Antibody substitutions against a bacterial DUF302 domain-containing protein

Target sequence: MSYFIRLSTNFKFDDAIDRMTKALQTEGFGILTDIDVKATLKEKLDVDFKKYRILGACNPSFAYKAFQVEDQIGIMMPCNVTVIEQDNGHVDISIMDPTAAFNVIENEELQPFAVELKNRLERCLTYLEEE

Starting antibody Fv (heavy chain H: and light chain L:, each numbered sequentially): VH: EVKLHQSGAELVNPGASVKISCKAPGYNFTRSNTEWVKQRPGHGLEWIGEINFRNSIINYNEKFKDKATFTADTSSNTAYMQLSSLTSDDSAVYYCAKVWGIYWGQGTTVTVSS VL: DIELTQSPSSMYASLGERVTITCKASQDIDRFLNWFQQKPGKSPKTLIYHASTLLDGVPSRFSGSGSGQDYSLIISSLEFEDMGIYYCLQNGVPPFTFGGGTKLELK

Structure prediction before any mutation:
Amino acid sequence: MSYFIRLSTNFKFDDAIDRMTKALQTEGFGILTDIDVKATLKEKLDVDFKKYRILGACNPSFAYKAFQVEDQIGIMMPCNVTVIEQDNGHVDISIMDPTAAFNVIENEELQPFAVELKNRLERCLTYLEEE
Amino acid sequence: EVKLHQSGAELVNPGASVKISCKAPGYNFTRSNTEWVKQRPGHGLEWIGEINFRNSIINYNEKFKDKATFTADTSSNTAYMQLSSLTSDDSAVYYCAKVWGIYWGQGTTVTVSS
Amino acid sequence: DIELTQSPSSMYASLGERVTITCKASQDIDRFLNWFQQKPGKSPKTLIYHASTLLDGVPSRFSGSGSGQDYSLIISSLEFEDMGIYYCLQNGVPPFTFGGGTKLELK
């Protein structure tokens, strides 16, 4: 089982980020973290890297319920989304698969949340395909 | 299928207290909140509050904060609700639920005699 | 407190009919809504959680839809065993609140 679900697109890199951010907002997610991997590696190591962005998506009500039943769940949250410009020119948008990721925790109280989170994130990718 | 088991029906005098139990079987639902719900004809269903088994953090509906007291015994996977200073308005069926209202107990009827 | 208004409060339907029951919230509840059935003298039986997810073991003729403030429970083809009272429950924002119920009776 893969820990991610990927959509390969012909969007430009910044356009993909904007479109995915809007899709996430439609499904009740806000962006809590935004890591520019290319810029960070240039700054810290003076190396050139491909365009790679990590967005931390969070739904407050899901997060609050998860914290009530699993103290360490913050290690698995927020739900990360990656936007990567590949060598072939495609821009890949990938989401974590919450059902695979949360299964390691072995907490049955989280399974209904993992399913709903997966459904919402998959709908975000579907919205982008329809554009 | 997981079944939540509640203690049996109670017939009690006004002014008394009653303690209702809710037990999840084996190792199931050891981390979830136990929700407590009151049902009376003509008043619908009312959420009383919840207790988390692992840390005993409690959220009461303000309407019930002076009526209900929650405790839990994690070793037996059992939650308790005590209702104090009983009046006829407390006569109802009381339910426990797990996973924020997905799985329900069979209910405990409390009858406060006149 | 978030108010849930169910419609209709009661209805008659024939076997095989499509039945729709609605639940309107006083504010956006972000799909944190359960549907459950209660038969006379029995405990609640959850049908749907998170607005549209069918609980394991519930017949596929049941479905849920909606977002924001407006939610529906649909029975695609009514069966005799579907008689009872249907409730919605919001569990997104404490205190959790319930709809007033919809009594479904055979026509």
């Amino acid at each position: 089982m893969s820990y991610f679900i990927r959509l390969s697109t012909n969007f430009k890199f910044d356009d993909a980020i904007d479109r995915m951010t809007k899709a996430l907002q439609t499904e009740g997610f806000g962006i809590l973290t935004d890591i520019d991997v290319k810029a960070t590696l240039k700054e810290k190591l003076d190396v050139d890297f491909k365009k790679y962005r990590i967005l931390g998506a969070c739904n407050p009500s899901f997060a609050y319920k998860a914290f009530q039943v699993e103290d360490q769940i913050g290690i698995m949250m927020p739900c990360n989304v990656t936007v990567i410009e590949q060598d072939n020119g495609h821009v890949d948008i990938s989401i974590m698969d919450p059902t695979a990721a949360f299964n390691v925790i072995e907490n049955e109280e989280l399974q209904p949340f993992a399913v709903e989170l997966k459904n919402r994130l998959e709908r975000c990718l579907t919205y982008l395909e329809e554009e | 299928e997981v079944k939540l088991h509640q203690s049996g029906a109670e017939l009690v005098n006004p002014g008394a207290s009653v303690k209702i139990s809710c037990k999840a079987p084996g190792y199931n639902f050891t981390r979830s909140n136990t929700e407590w719900v009151k049902q009376r004809p003509g008043h619908g269903l009312e959420w009383i509050g919840e207790i988390n088994f692992r840390n005993s953090i409690i959220n009461y509906n303000e309407k019930f904060k002076d009526k209900a007291t929650f405790t839990a015994d994690t070793s037996s996977n059992t939650a308790y609700m005590q209702l104090s200073s009983l009046t006829s308005d407390d006569s109802a069926v009381y339910y426990c639920a797990k996973v924020w209202g997905i799985y329900w107990g069979q209910g405990t009827t409390v009858t406060v005699s006149s | 407190d978030i108010e849930l208004t169910q419609s209709p409060s009661s209805m008659y339907a024939s076997l095989g009919e499509r039945v729709t029951i609605t639940c309107k919230a006083s504010q956006d509840i972000d799909r944190f809504l359960n549907w459950f059935q209660q038969k006379p003298g029995k405990s609640p039986k959850t049908l749907i959680y998170h607005a549209s997810t069918l609980l394991d073991g519930v017949p596929s003729r049941f479905s849920g839809s909606g977002s924001g403030q407006d939610y529906s429970l649909i029975i695609s083809s009514l069966e005799f065993e579907d008689m009872g009272i249907y409730y919605c429950l919001q569990n997104g924002v404490p205190p959790f609140t319930f709809g007033g119920g919809t009594k479904l009776e055979l026509k």

Every structure and binding effect described here is computed, not measured.

Trial 1. What does L:p.Phe32Lys + L:p.Asn91Asp, in CDR-L1 and CDR-L3, do to the starting design? Prediction: The modelled interaction gets weaker. An aromatic ring and a neutral amide give way to charged groups, but neither design docks reliably, so contacts cannot explain the decline. The starting design remains the current lead.

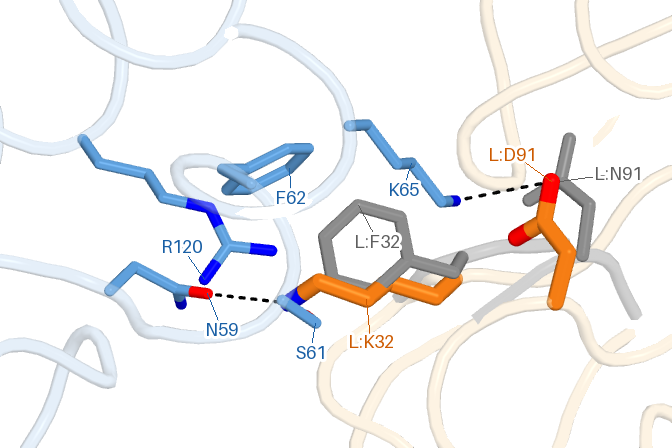
L:p.Phe32Lys + L:p.Asn91Asp near target Phe62 and Lys65, with old side chains gray, new ones orange and target residues blue. Here and below, any dashes link polar atoms that lie close in one sampled model; a bond that most other predictions lack is treated as absent in the text.

Trial 2. How does H:p.Tyr27Lys + L:p.Thr53Ser, in CDR-H1 and CDR-L2, compare with the current lead? Prediction: It is expected to hurt. One substitution trades a ring for a flexible cation and the other removes a methyl group. The antibody's placement stays uncertain, leaving the cause unknown, and both are dropped.

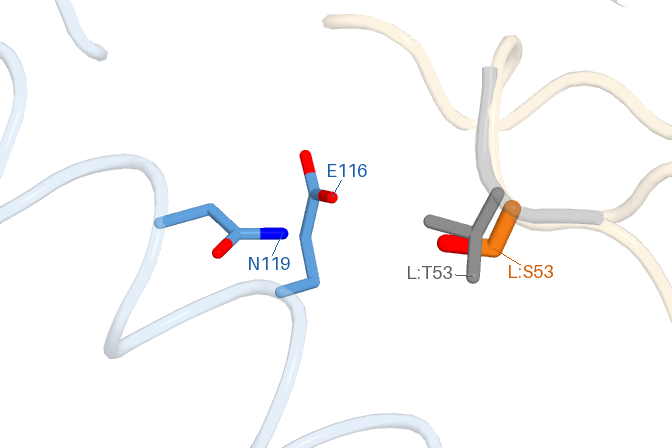
L:p.Thr53Ser with target Glu116 and Asn119.

Trial 3. What follows from H:p.Arg31Lys + L:p.Phe96Val, in CDR-H1 and CDR-L3? Prediction: Predicted binding is essentially unchanged. A plausible pose does emerge, in which H:Lys31 rests against target Val69 and hydrogen-bonds through its backbone to target Glu109, while L:Val96 makes no lasting contact. These contacts bring no clear advantage, and the current lead stands.

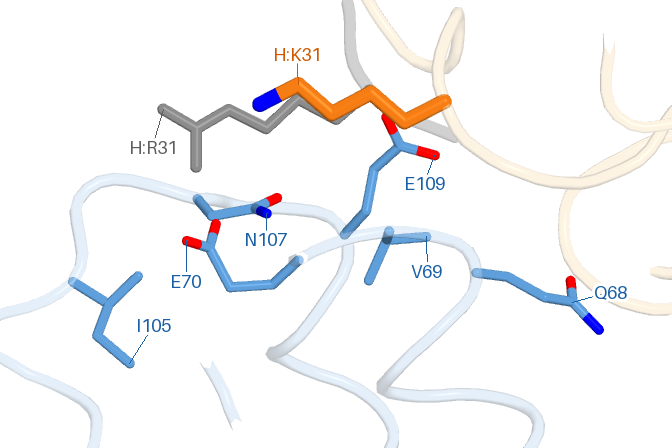
H:p.Arg31Lys with target Val69 and Glu109.

Trial 4. What is the effect of H:p.Arg31Asn + H:p.Ser32Gly + L:p.Phe32Trp + L:p.Thr53Asn, across CDR-H1, CDR-L1 and CDR-L2? Prediction: The variant is predicted to bind better. Where the current lead has no settled pose, L:Trp32 now lies against target Ser61, Phe62 and Lys65, and L:Asn53 hydrogen-bonds to target Glu116 and Asn119. H:Asn31 and H:Gly32 only graze the area around target Gln68 and Val69. A broad indole suits a helix face, and an amide can both donate and accept hydrogen bonds, though no single substitution can be credited. All four carry forward.

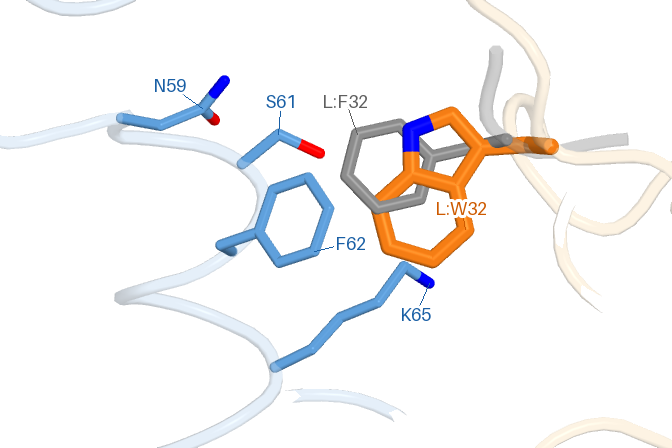
L:p.Phe32Trp with target Ser61, Phe62 and Lys65.

Trial 5. How does H:p.Trp100Phe + H:p.Ile102Leu, both in CDR-H3, fare? Prediction: The modelled interaction gets stronger. H:Phe100 sits against target Lys65, Gln68, Val69 and Phe113, as the tryptophan does, and H:Leu102 keeps the isoleucine's contact with target Pro112. Unchanged partners do not explain the gain, although the new shapes may fit this largely nonpolar patch more comfortably. Both join the current lead.

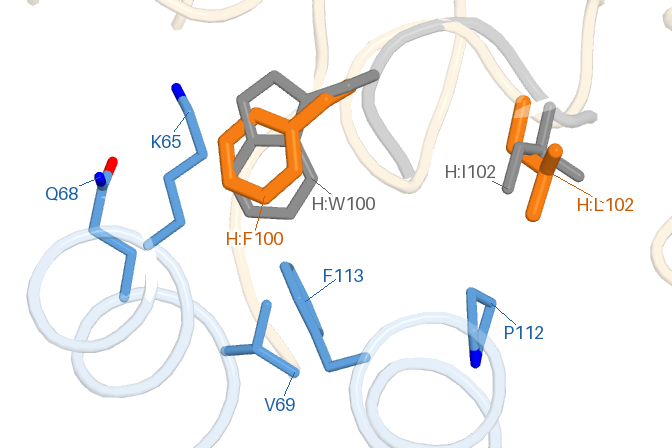
H:p.Trp100Phe + H:p.Ile102Leu with target Lys65, Gln68, Val69, Pro112 and Phe113.

Trial 6. What happens with H:p.Asn33Ser + L:p.Arg31Leu, in CDR-H1 and CDR-L1? Prediction: Predicted binding is greatly reduced. In the current lead, H:Asn33 hydrogen-bonds to target Gln68, and L:Arg31 forms a salt bridge with target Glu116 despite the like charges of target Arg120 and Arg123 nearby. The variant has no dependable pose. Serine may be too short for the hydrogen bond, and leucine cannot form the salt bridge. Neither is kept.

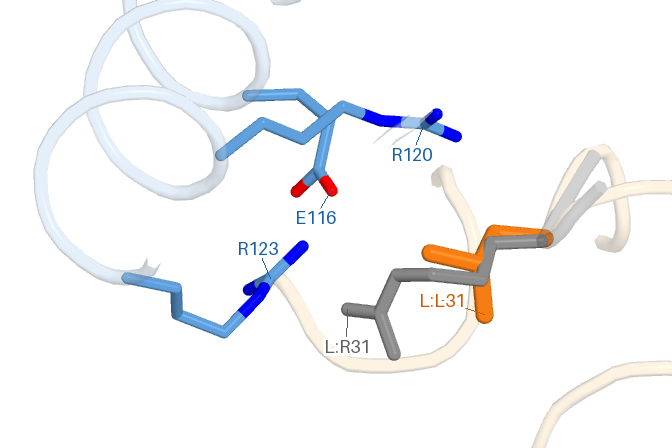
L:p.Arg31Leu with target Glu116, Arg120 and Arg123.

Trial 7. Does H:p.Gly32Leu + L:p.Phe96Tyr, in CDR-H1 and CDR-L3, alter the picture? Prediction: It is expected to hurt badly. H:Gly32 skims target Gln68, Val69 and Glu109, and L:Phe96 just reaches target Lys65; after substitution, the antibody cannot be placed with confidence. Leucine may crowd a close approach that glycine permits, though the tyrosine hydroxyl could also contribute. The current lead stays.

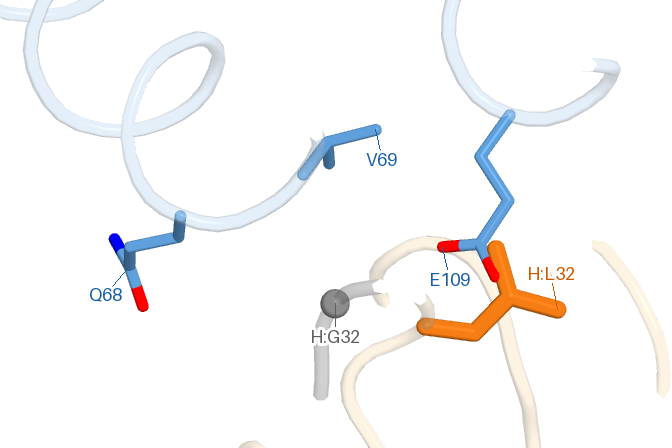
H:p.Gly32Leu laid onto the earlier design's pose, with target Gln68, Val69 and Glu109.

Trial 8. What comes of H:p.Asn31Leu + L:p.Tyr49Asn, in CDR-H1 and the light-chain framework? Prediction: The variant is far inferior by the score. In the current lead, H:Asn31 leans on target Glu109 and L:Tyr49 on target Pro112, whereas the variant lacks a reliable pose. Aromatic rings pair well with proline, so losing the tyrosine may matter, as may putting leucine beside a carboxylate. Both are discarded.

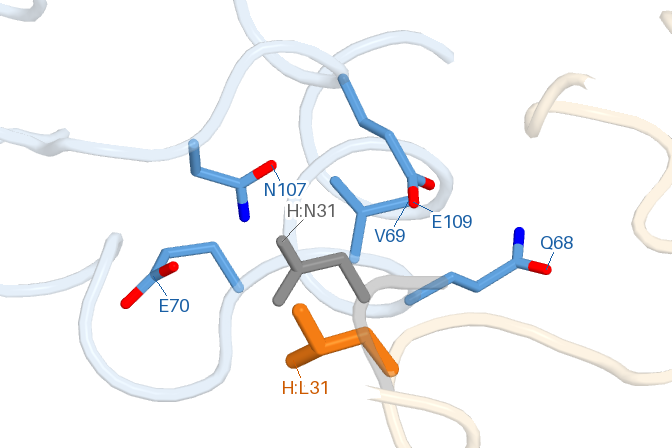
H:p.Asn31Leu with target Val69, Asn107 and Glu109.

Trial 9. How does the model treat H:p.Tyr27Lys + L:p.Gly92Asp, in CDR-H1 and CDR-L3? Prediction: The modelled interaction gets weaker. H:Tyr27 both touches and hydrogen-bonds to target Glu109, but lysine finds no steady partner despite its complementary charge. L:Asp92 hydrogen-bonds to target Ser61, where glycine merely brushes target Lys65, and L:His50 loses contact with target Phe62. The losses seem to outweigh the new bond, and the current lead holds.

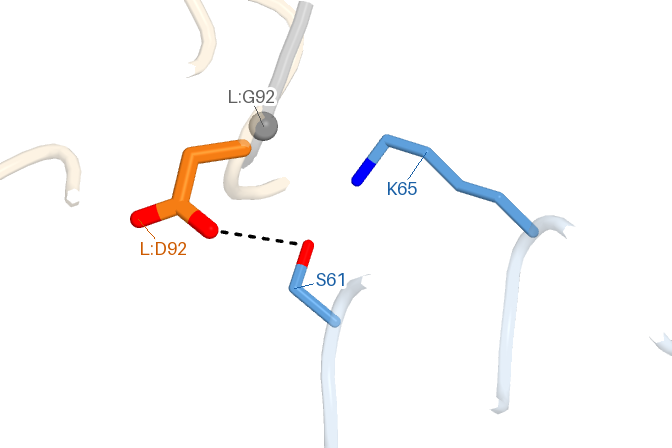
L:p.Gly92Asp with target Ser61 and Lys65.

Trial 10. What does H:p.Arg54Phe + L:p.Tyr49Leu, in CDR-H2 and the light-chain framework, do? Prediction: The variant is predicted to bind much worse. H:Arg54 hydrogen-bonds to the backbone of target Phe67 and Gln68 and lies against target Asp71 in a loop, while L:Tyr49 covers target Pro112. No trustworthy pose survives. Phenylalanine cannot donate those bonds, and leucine lacks tyrosine's flat face, so either could be responsible. Neither carries forward.

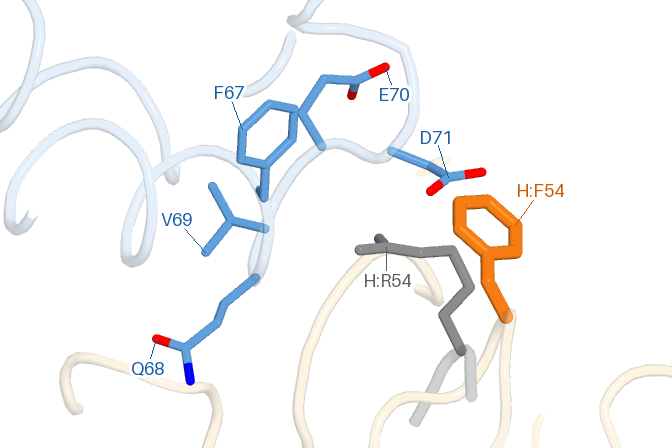
H:p.Arg54Phe with target Phe67, Gln68 and Asp71.

Trial 11. What is the result of H:p.Leu102Glu + L:p.Asn91Gln, one in each CDR3? Prediction: Predicted binding is sharply reduced. The current lead sets H:Leu102 against target Pro112, and the backbone of L:Asn91 hydrogen-bonds to target Lys65. The variant's placement is uncertain. A carboxylate is probably a poor neighbor for the proline ring, and the longer glutamine might disturb CDR-L3. Both are set aside.

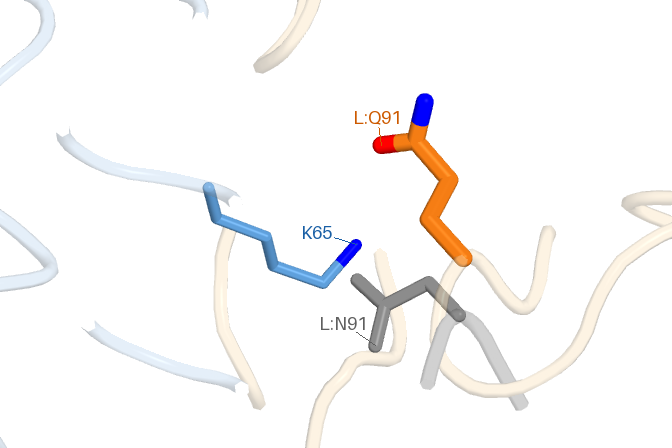
L:p.Asn91Gln with target Lys65.

Trial 12. How does H:p.Ile58Thr + L:p.Gly92Leu, in CDR-H2 and CDR-L3, perform? Prediction: It is expected to help. H:Thr58, like the isoleucine, has no persistent target contact. At L:92, glycine's glancing contact with target Lys65 becomes a hydrogen bond from the leucine's backbone. Leucine may steady the loop in a suitable shape, although an indirect effect of the threonine is not excluded. This variant becomes the current lead.

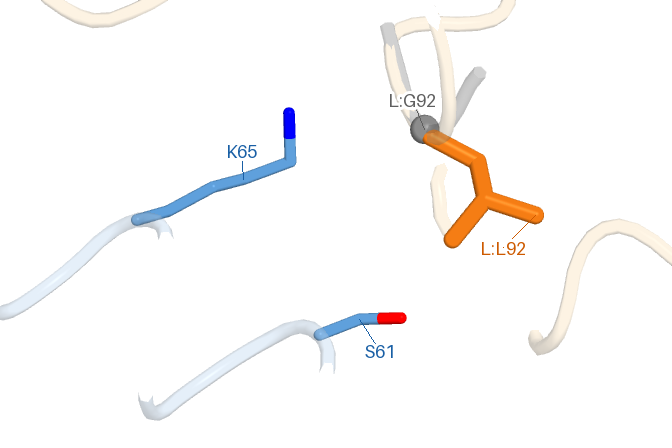
L:p.Gly92Leu with target Ser61 and Lys65.

Trial 13. What follows from H:p.Asn28Thr + H:p.Gly32Gln + H:p.Asn52Ser + L:p.Tyr49Glu, across CDR-H1, CDR-H2 and the light-chain framework? Prediction: The modelled interaction gets far weaker. In the current lead, H:Asn28 touches target Glu108, the H:Gly32 backbone hydrogen-bonds to target Glu109, H:Asn52 bonds to the backbone of target Gln68, and L:Tyr49 meets target Pro112. The variant does not dock convincingly. Bulk at H:32, shorter reach at H:52 and charge beside the proline are all possible causes. None is retained.

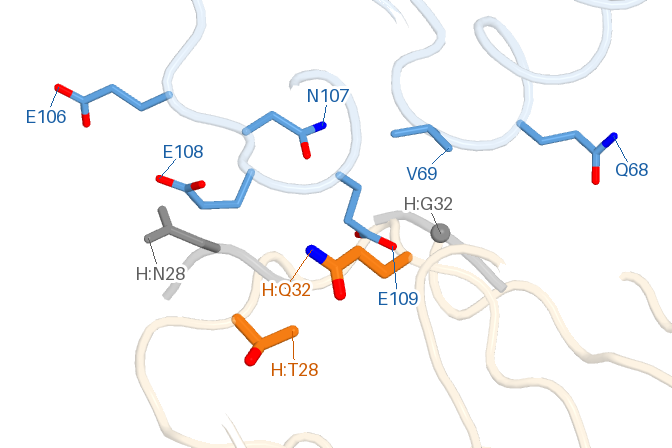
H:p.Gly32Gln + H:p.Asn28Thr laid onto the earlier design's pose, with target Gln68, Glu108 and Glu109.

Trial 14. What happens with H:p.Phe53Pro + L:p.Pro94Leu, in CDR-H2 and CDR-L3? Prediction: The variant is predicted to bind far worse. Neither original residue touches the target consistently, so direct contacts do not explain why the pose becomes unreliable. Adding or removing proline changes backbone freedom and may reshape loops that carry neighboring contacts. The current lead is kept.

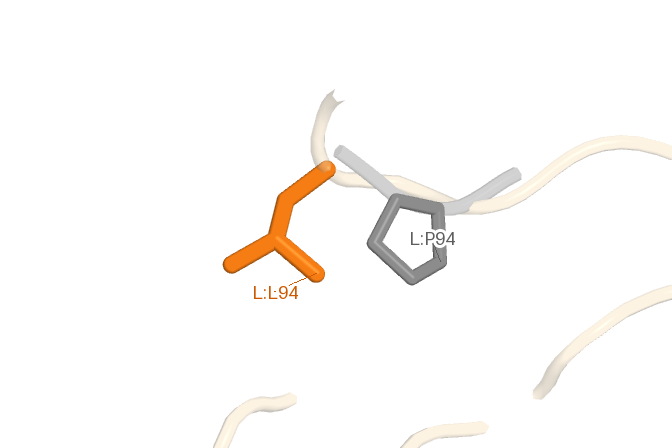
L:p.Pro94Leu, with no target residue close enough to be drawn.

Trial 15. How does H:p.Glu50Leu + L:p.Asn91Ile, in CDR-H2 and CDR-L3, compare? Prediction: Predicted binding is reduced. H:Leu50 loses the glutamate's faint contact with target Gln68. L:Ile91 keeps the backbone hydrogen bond to target Lys65 and also presses against it, but L:Leu92 loses its own bond there. L:His50 shifts from target Phe62 to Pro112 and Phe113, and H:Val99 also reaches target Phe113. The added nonpolar contact apparently fails to repay the losses, and both substitutions are dropped.

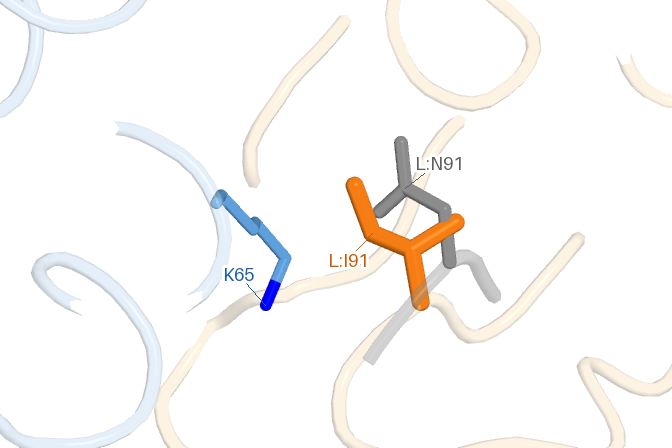
L:p.Asn91Ile with target Lys65.

Trial 16. What is the effect of H:p.Asn33Leu + L:p.Tyr49Met, in CDR-H1 and the light-chain framework? Prediction: It is expected to hurt severely. Leucine cannot reproduce the hydrogen bond from H:Asn33 to target Gln68, and flexible methionine replaces the L:Tyr49 ring on target Pro112. No clear pose remains. Both positions may need their original chemistry, though the pairing cannot separate them. The current lead stands.

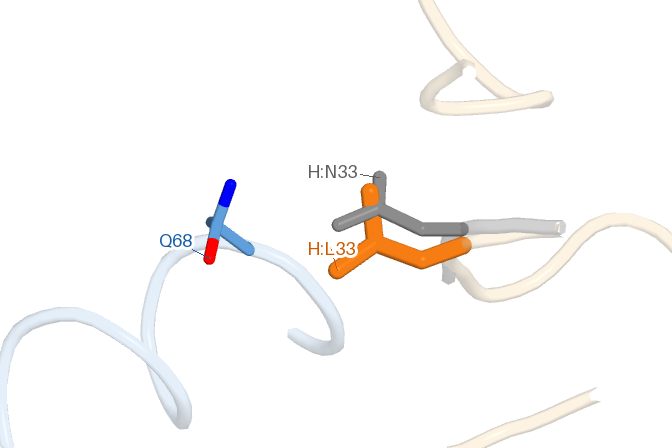
H:p.Asn33Leu with target Gln68.

Trial 17. What does H:p.Val99Gly + H:p.Gly101Leu, both in CDR-H3, do? Prediction: Predicted binding is improved. H:Gly99 gives up valine's contact with target Glu109, H:101 has no steady target partner before or after, and H:Asn28 loses contact with target Glu108. The contacts do not account for the gain; moving the glycine may let the loop settle differently. Both substitutions carry forward.

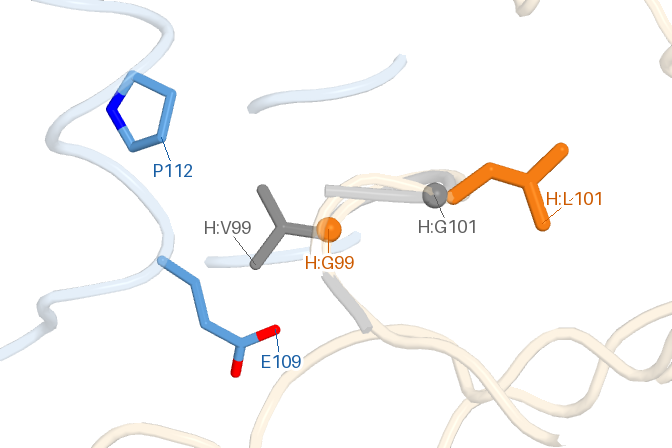
H:p.Val99Gly + H:p.Gly101Leu with target Glu109 and Pro112.

The best design overall combines the substitutions of trials 4, 5, 12 and 17. It is predicted to bind far better than the start, with moderate confidence in the modelled interface.

Final sequences: VH: EVKLHQSGAELVNPGASVKISCKAPGYNFTNGNTEWVKQRPGHGLEWIGEINFRNSITNYNEKFKDKATFTADTSSNTAYMQLSSLTSDDSAVYYCAKGFLLYWGQGTTVTVSS VL: DIELTQSPSSMYASLGERVTITCKASQDIDRWLNWFQQKPGKSPKTLIYHASNLLDGVPSRFSGSGSGQDYSLIISSLEFEDMGIYYCLQNLVPPFTFGGGTKLELK

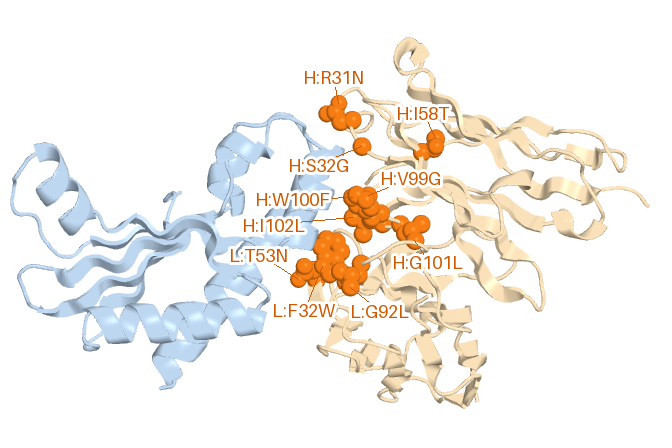
The whole final complex, with the target pale blue, the binder pale orange and side chains that differ from the start as orange spheres.

Against this target, the predictions favor aromatic and nonpolar side chains over a mostly helical surface. L:Trp32 covers target Ser61, Phe62, Lys65 and Phe113, while H:Phe100 meets target Lys65, Gln68 and Phe113. H:Leu102 and L:Tyr49 rest on target Pro112, and L:His50 on target Phe62 and Glu116.

Around that core, they favor matched charges and amides. H:Lys98 forms a salt bridge with target Glu109, and L:Arg31 with target Glu116. L:Asp30 pairs with target Arg120 and hydrogen-bonds to target Asn59. H:Asn33 and H:Asn52 engage target Gln68, and L:Asn53 bonds to target Glu116 and Asn119. Loop shape also appears to matter, since the backbone of H:Gly32 bonds to target Glu109, and those of L:Asn91 and L:Leu92 to target Lys65.

The predictions argue against bulky residues at H:32, acids beside target Pro112, removing the L:Tyr49 ring, adding or removing loop prolines, and replacing H:Tyr27, H:Asn33, H:Arg54, L:Arg31 or L:Asn91. Because every trial changes several residues together, these position-by-position preferences remain inferences.